The chemical problem at this site is to satisfy two exposed strands and the greasy, partly acidic surface beside them with a single small protein. The target, a pyridoxamine 5'-phosphate oxidase family protein from Gammaproteobacteria, is shown here as a sequence that may be only one of its domains.

Target sequence: MNELNDEMKKMLAKQLPVQATSSPNGVPDIGPKRSLRLYDDRTLIYNENTGGQTLKNIKAGSKMAVVIIDREALDGYRFVGTPELFLAGKPFDDALTFAEKMG

The binder is a minibinder of 78 residues, and its first version serves as the initial baseline.

Starting binder sequence: GIKIIVKMNPKSIEELVESFKEEEETAKSLEELEKKVEEKFEKILRASGGLLAKDEEEAKAIFKAVFEVLKEKFEERN

In the starting model, the binder's first strand (Lys3 to Met8) lies against two stretches of target strand. Its backbone hydrogen-bonds with the target's Arg42, Leu44, Tyr46 and Glu48 on one side and with Glu84 and Phe86 on the other. Two binder helices cover the target's Leu87, Phe92 and Leu96, close to the acidic Asp93 and Glu100. All structures and binding effects described here come from computation, not from experiment, and whether any of these designs really binds is unknown. Each design is compared with the baseline, the best design so far.

The first change is p.Lys40Tyr, in the binder's second helix. Lys40 lies against the target's Phe92 and Leu96 and forms a salt bridge with Asp93. The design is predicted to bind much worse, and the baseline stays. The model settles on no reliable placement for it, so there are no new contacts to read. A likely reason is that tyrosine, though aromatic, carries no positive charge to pair with Asp93.

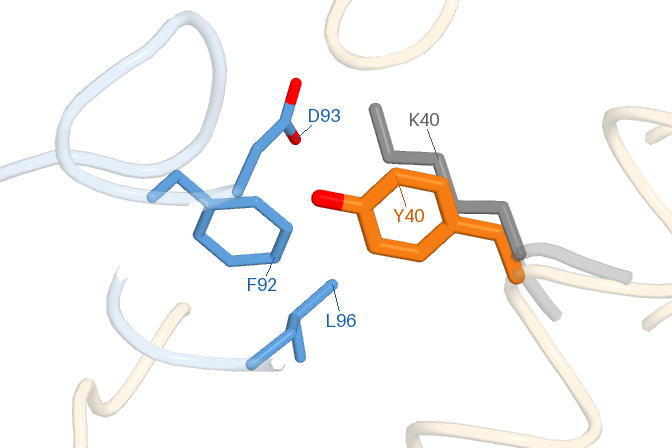
p.Lys40Tyr, with the variant laid onto the earlier design's pose, showing the old side chain in gray, the new one in orange and the target's Phe92, Asp93 and Leu96 in blue. Dashes in these pictures mark polar contacts in a single prediction; only those that persist from model to model count as bonds in the text.

The next design combines p.Glu15Asp + p.Glu18Asp on the binder's first helix. Glu15 rests against the target's Leu87, while Glu18 makes only marginal contact with Ala88. Together the changes are predicted to weaken binding, so the baseline is kept. Both aspartates retain their predecessors' contacts, which therefore do not explain the result. The side chains are shorter with the same charge, and the two effects cannot be separated.

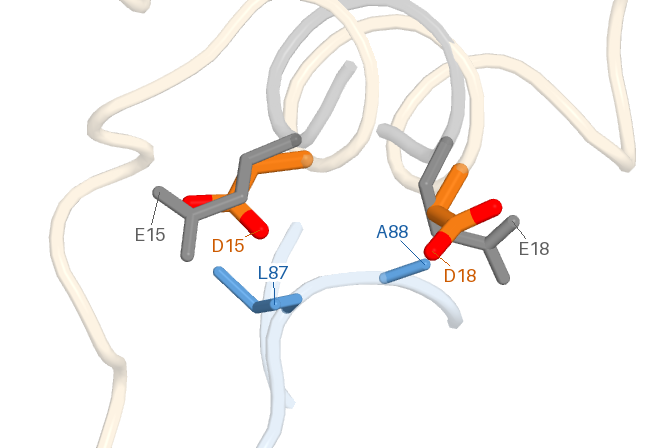
p.Glu15Asp + p.Glu18Asp beside the target's Leu87 and Ala88.

Position 15 is changed again in p.Glu15Arg, which replaces the acid touching Leu87 with a longer, basic side chain. The calculation strongly disfavors this design, and the baseline is unchanged. Again the model gives no dependable pose. The reversal of charge may matter, but the old contact with an uncharged leucine does not show how.

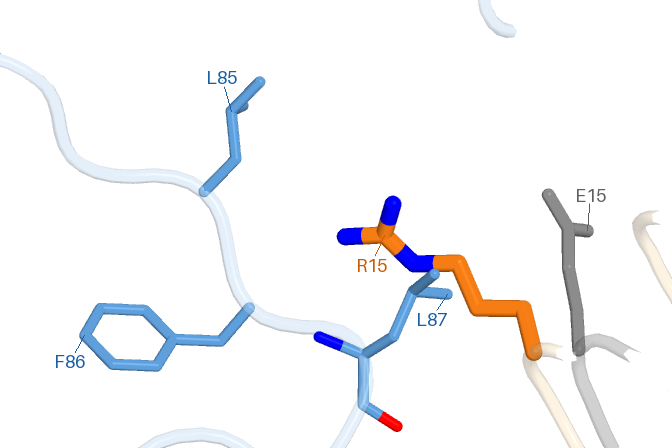
p.Glu15Arg, with the variant laid onto the earlier design's pose, near the target's Leu85, Phe86 and Leu87.

In p.Ile4Val, the change falls within the binder's strand. Ile4 nestles against the target's Met64, Gly81 and Pro83, and its backbone pairs with Glu84. The design is predicted to bind about as well as the baseline, which is retained. Val4 keeps Met64, Gly81 and the pairing with Glu84, gains contact with Tyr46 and backbone pairing with Thr82, and gives up Pro83. Valine is slightly smaller but equally nonpolar, which probably explains the tolerance.

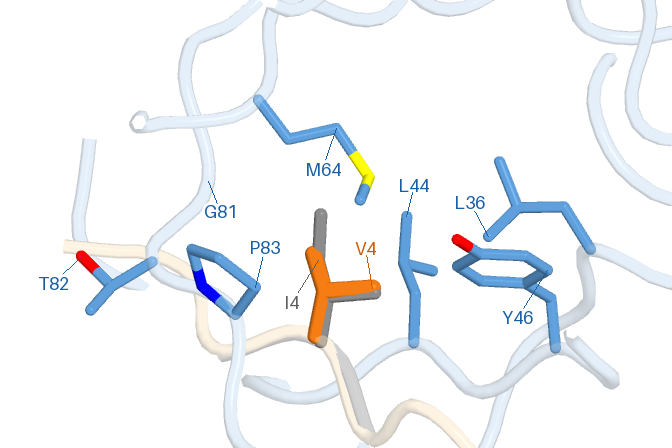
p.Ile4Val among the target's Leu36, Leu44, Tyr46, Met64, Gly81, Thr82 and Pro83.

At the binder's first residue, p.Gly1Ser adds a small polar side chain where Gly1 offers only a backbone hydrogen bond to the target's Asn2. Predicted binding is essentially level, and the baseline stays. Ser1 keeps that bond and adds backbone pairing with Met1. Elsewhere, the binder's Lys43 reaches Glu100 while Asn9 loses Asn49. The new hydroxyl has no listed contact of its own, consistent with its small effect.

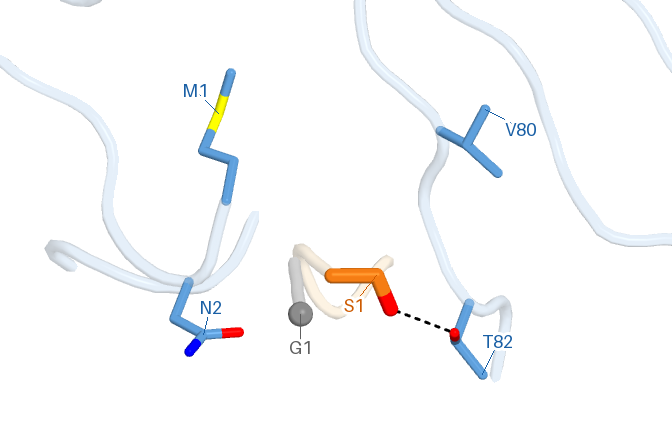
p.Gly1Ser at the binder's first residue, near the target's Met1, Asn2, Val80 and Thr82.

The strand position returns in p.Ile4Ser, which puts a small polar side chain in place of the isoleucine that meets Met64, Gly81 and Pro83. This design is predicted to bind worse, and the baseline is kept. The binder adopts a different pose, in which Ser4 bonds to the target's Glu48 through both its backbone and its side chain. The loss of nonpolar contact is a plausible cause, since valine, which preserves most of it, is tolerated.

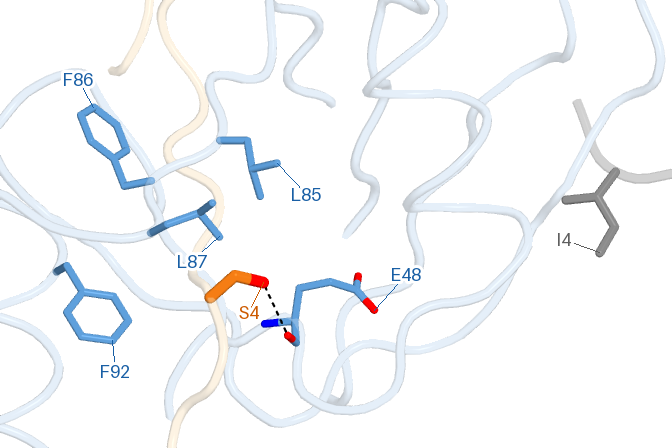
p.Ile4Ser, with the old binder laid onto the new pose, near the target's Glu48, Leu85, Phe86, Leu87 and Phe92.

Just past the strand, p.Asn9Thr alters a loop residue that touches the target's Asn49. The calculation finds no real difference, so the baseline stands. Thr9 hydrogen-bonds to Asn49 and, through its side chain, to the backbone of Glu48. The binder's Lys11 also bonds to the backbone of Asn49, and Glu23 moves away from the like-charged Asp93. These apparent gains do not translate into stronger predicted binding, and the contacts do not say why.

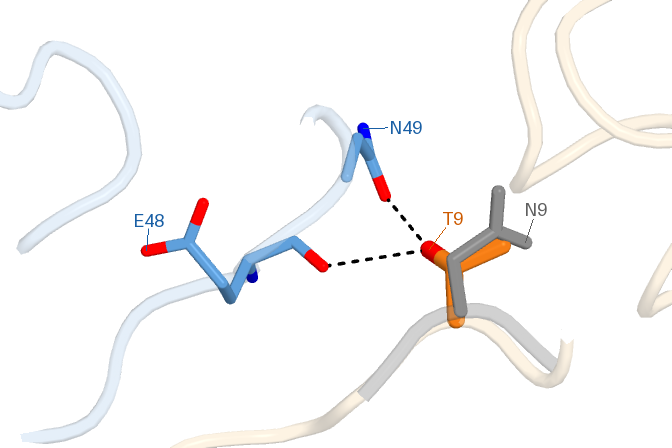
p.Asn9Thr beside the target's Glu48 and Asn49.

The next design, p.Ile2Asp, places an acid near the start of the binder, where Ile2 meets the target's Met1, Glu3, Leu4, Arg42 and Phe79. It is disfavored by the calculation, and the baseline remains. Asp2 hydrogen-bonds to Asn2 and gains backbone pairing with Thr82, but the old contacts go. The binder's Ile4 reaches Leu44 and Phe79, while Lys3 leaves Thr43. A charged side chain is probably a poor substitute for the nonpolar one here.

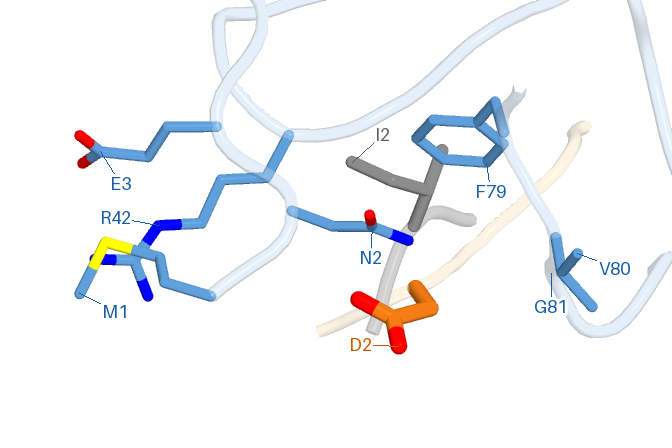
p.Ile2Asp near the target's Met1, Asn2, Glu3, Arg42, Phe79, Val80 and Gly81.

With p.Lys7Arg, one basic residue replaces another in the strand. Lys7 pairs through its backbone with the target's Tyr46 and Glu48, and its side chain lies along Asn47, Phe92, Ala95 and Leu96. The design is predicted to bind better and becomes the baseline. Arg7 preserves all of these contacts and adds hydrogen bonds to Asn47 and Asn49. Arginine's larger polar head group, able to form several hydrogen bonds, likely helps.

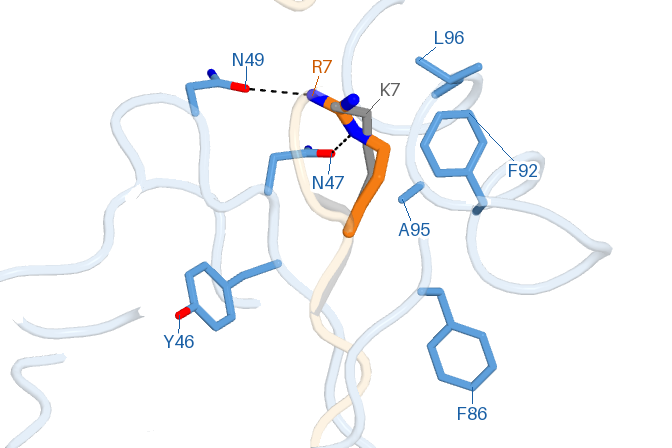
p.Lys7Arg among the target's Tyr46, Asn47, Asn49, Phe86, Phe92, Ala95 and Leu96.

On the second helix, p.Ala47Ser adds a hydroxyl to a residue whose backbone hydrogen-bonds to the target's Asn49. The change is predicted to weaken binding, and the Arg7 baseline is kept. Ser47 makes the same backbone bond, and no other contact changes, so the contacts leave the result unexplained.

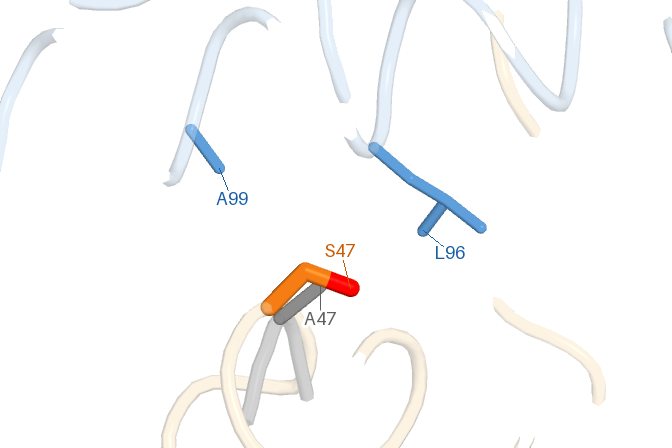
p.Ala47Ser near the target's Leu96 and Ala99.

The change p.Ile2Asp appears again, this time alongside Arg7. In this baseline, Ile2 has its earlier neighbors and also pairs through its backbone with the target's Thr82. Once more the design is predicted to bind worse, and the baseline does not move. Asp2 forms a salt bridge with Arg42 and keeps Phe79 and the Thr82 pairing, but Gly1 loses its bond to Asn2. Even a favorable charge pair seems not to repay the lost nonpolar contact.

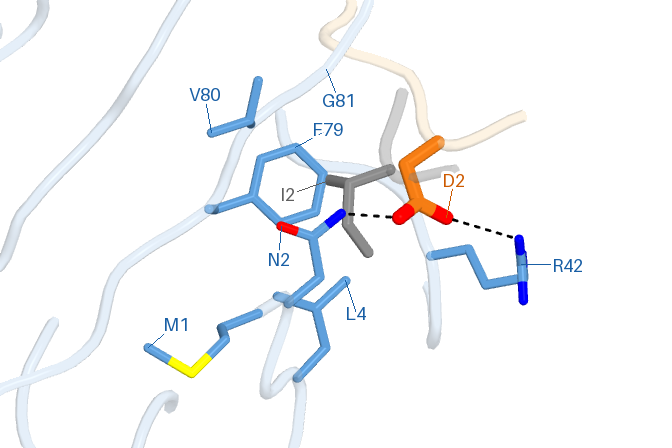
p.Ile2Asp in the Arg7 background, near the target's Met1, Asn2, Leu4, Arg42, Phe79, Val80 and Gly81.

Next door, p.Gly1Leu gives the first residue a bulky nonpolar side chain in place of a glycine that only bonds to Asn2 through its backbone. The predicted effect is close to nil, and the baseline stays. Leu1 keeps that bond, pairs with Met1 and touches the target's Lys63 and Val80. Meanwhile, the binder's Ile2 gives up Met1, Glu3 and Arg42 for Leu44 and backbone pairing with Val80, and Lys3 regains Thr43. Gains and losses may simply offset each other.

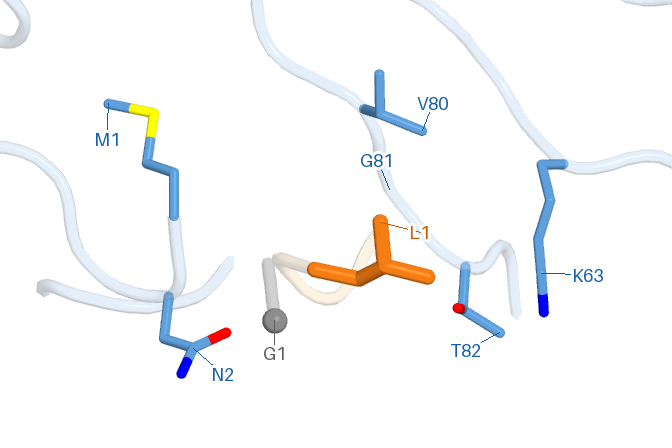
p.Gly1Leu near the target's Met1, Asn2, Lys63, Val80, Gly81 and Thr82.

Two regions change together in p.Ile4Val + p.Ser19Asp. Ile4 touches the target's Tyr46, Met64 and Gly81 and pairs with Thr82 and Glu84; Ser19, on the first helix, hydrogen-bonds through its side chain to the backbone of Leu87 and rests on Phe92. The pair is predicted to weaken binding severely, leaving the baseline in place. The pose shifts: Val4 pairs with Glu48 and meets Leu85 and Leu87, and Asp19 has no lasting contact with the target. Since p.Ile4Val alone was neutral in the earlier background, suspicion falls on Asp19, a negative charge added near the target's Asp93, but this design cannot prove it.

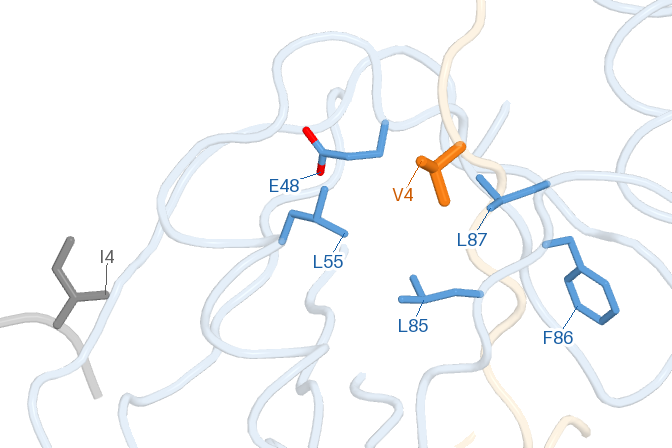
p.Ile4Val + p.Ser19Asp, with the old binder laid onto the new pose, showing the region of position 4 and the target's Glu48, Leu55, Leu85, Phe86 and Leu87.

In the loop after the second helix, p.Leu51Phe exchanges a leucine that touches the target's Asn49 for a larger aromatic residue. The calculation favors this design, which becomes the new baseline. Phe51 holds Asn49 and extends to Thr50, probably because of its size. On the helices, Lys43 and Ala47 gain Leu96, although Lys43 and Arg46 lose Glu100 and Glu18 loses Leu87.

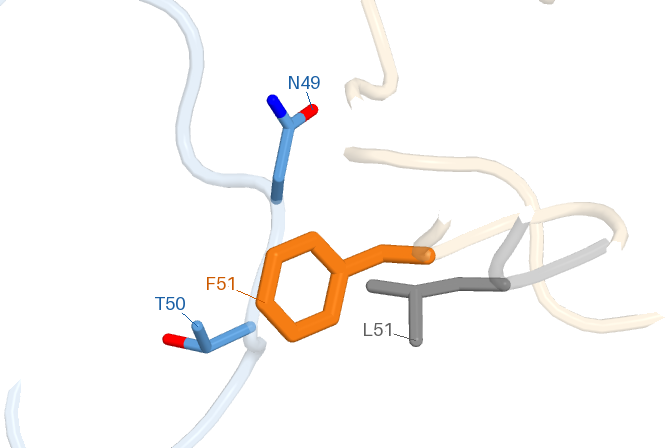
p.Leu51Phe beside the target's Asn49 and Thr50.

At the end of the strand, p.Met8Gln substitutes a polar side chain for one that lies against the target's Leu55, Leu85, Phe86 and Leu87, above a backbone pairing with Phe86. Predicted binding hardly differs, and the baseline is retained. Gln8 keeps Leu55, Leu87 and the pairing but loses the side-chain contacts with Leu85 and Phe86. Lys43 returns to Glu100, while Lys43 and Ala47 leave Leu96. The similar length of the two side chains may explain why so much contact survives.

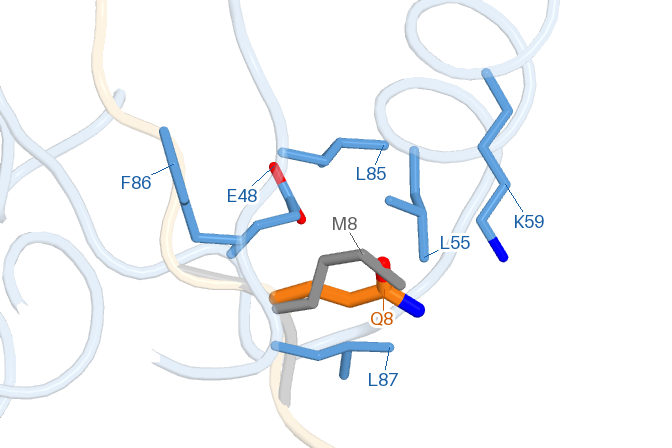
p.Met8Gln near the target's Glu48, Leu55, Lys59, Leu85, Phe86 and Leu87.

The loop and second helix change together in p.Asn9Leu + p.Lys43Arg. Asn9 pairs with the target's Glu48, touches Asn49 and bonds through its side chain to the backbone of Asn49; Lys43 lies on Leu96. This combination is predicted to strengthen binding and becomes the baseline. Leu9 keeps the pairing and the contact with Asn49 but not the side-chain bond. Arg43 stays on Leu96 and adds a hydrogen bond to Thr97 and a salt bridge with Glu100. Glu18 regains Leu87, while Arg7 loses its bond to Asn47 and its contact with Leu96, and Ser19 leaves Phe92. The new charge pair is a plausible contributor, but the two changes were not tested apart.

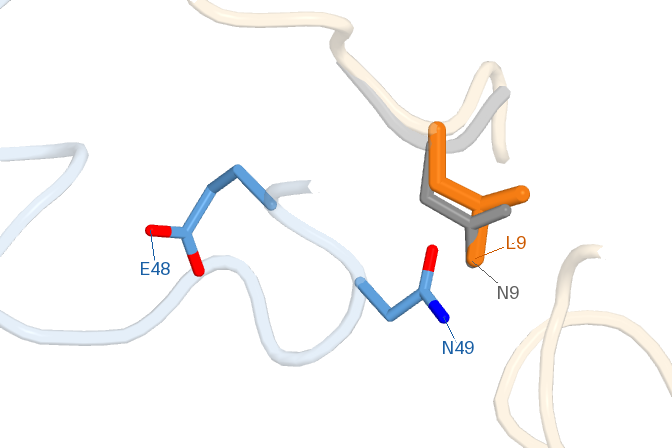
p.Asn9Leu + p.Lys43Arg, showing position 9 beside the target's Glu48 and Asn49.

The strand's arginine is cut back in p.Arg7Ala. Arg7 lies along the target's Asn47, Phe92 and Ala95, hydrogen-bonds to Asn49 and pairs through its backbone with Tyr46 and Glu48. The design is predicted to bind worse, and the baseline holds. Ala7 retains only the backbone pairing, and the binder's Met8 also loses Leu85 and Phe86. Alanine is too small and nonpolar to replace the arginine's contacts, which likely accounts for the drop.

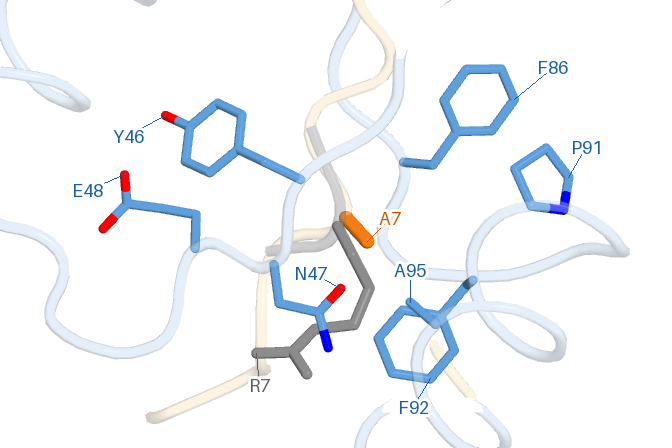
p.Arg7Ala among the target's Tyr46, Asn47, Glu48, Phe86, Pro91, Phe92 and Ala95.

The last change, p.Lys11Glu, reverses the charge of a loop residue whose side chain hydrogen-bonds to the backbone of the target's Asn49 and Thr50. It is disfavored by the calculation, and the baseline is kept. Glu11 forms a salt bridge with Lys59 instead. Ile4 gains Pro83 and Met8 gains Lys59, but Ile2 loses Asn2 and its pairing with Thr82, and Ile4 loses Tyr46. The new charge pair apparently does not make up for the lost hydrogen bonds.

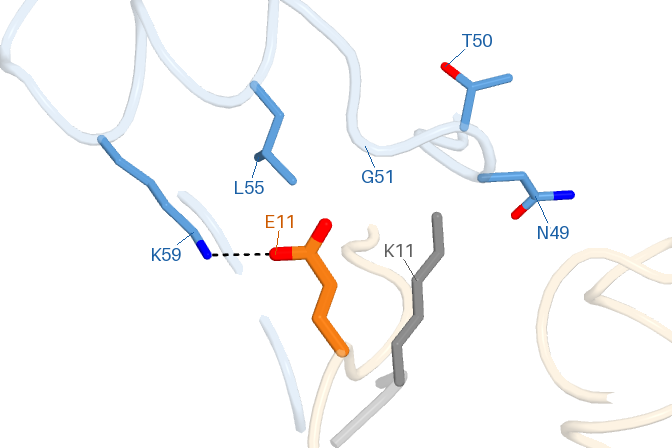
p.Lys11Glu near the target's Asn49, Thr50, Gly51, Leu55 and Lys59.

The best design overall is therefore the one carrying p.Lys7Arg + p.Asn9Leu + p.Lys43Arg + p.Leu51Phe. It is predicted to bind far better than the starting design, with a confidently modelled interface.

Final binder sequence: GIKIIVRMLPKSIEELVESFKEEEETAKSLEELEKKVEEKFERILRASGGFLAKDEEEAKAIFKAVFEVLKEKFEERN

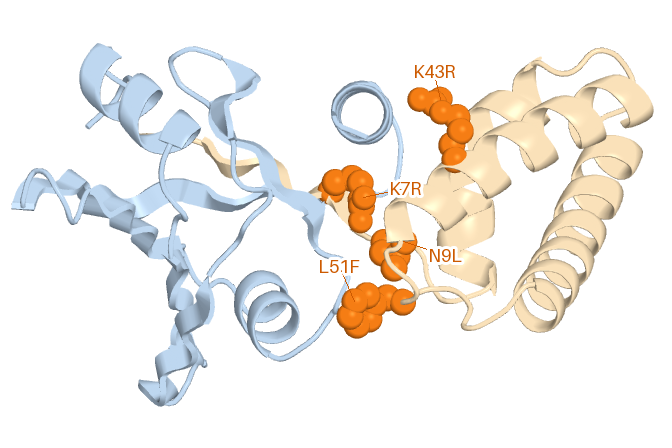
The whole final complex, with the target in pale blue, the binder in pale orange and the side chains that differ from the starting design as orange spheres.

Taken together, the predictions favor a binder that fills the gap between the target's two strands with a strand of its own. Position 4 wants a nonpolar side chain: valine is tolerated alone, serine is not. Position 2 also favors isoleucine, with aspartate disfavored in both backgrounds despite its new polar contacts. Position 7 wants a long basic residue that can lie along Phe92 and Ala95 and reach the asparagines, with arginine preferred to lysine and alanine a poor replacement. Position 11 favors lysine over glutamate, and position 51 favors phenylalanine over leucine.

On the helices, a basic residue suits position 40, facing Asp93, where tyrosine fares badly. Arginine at 43 can pair with Glu100, though its benefit is not separated from that of leucine at 9. Glutamate is best kept at 15 and alanine at 47, for reasons the contacts do not reveal, and aspartate at 19 is suspect but untested alone. Positions 1 and 8 look permissive to the changes tried. The broader caution is that a new hydrogen bond or salt bridge is not enough by itself: at positions 2 and 11, such gains came with lost contacts and weaker predicted binding.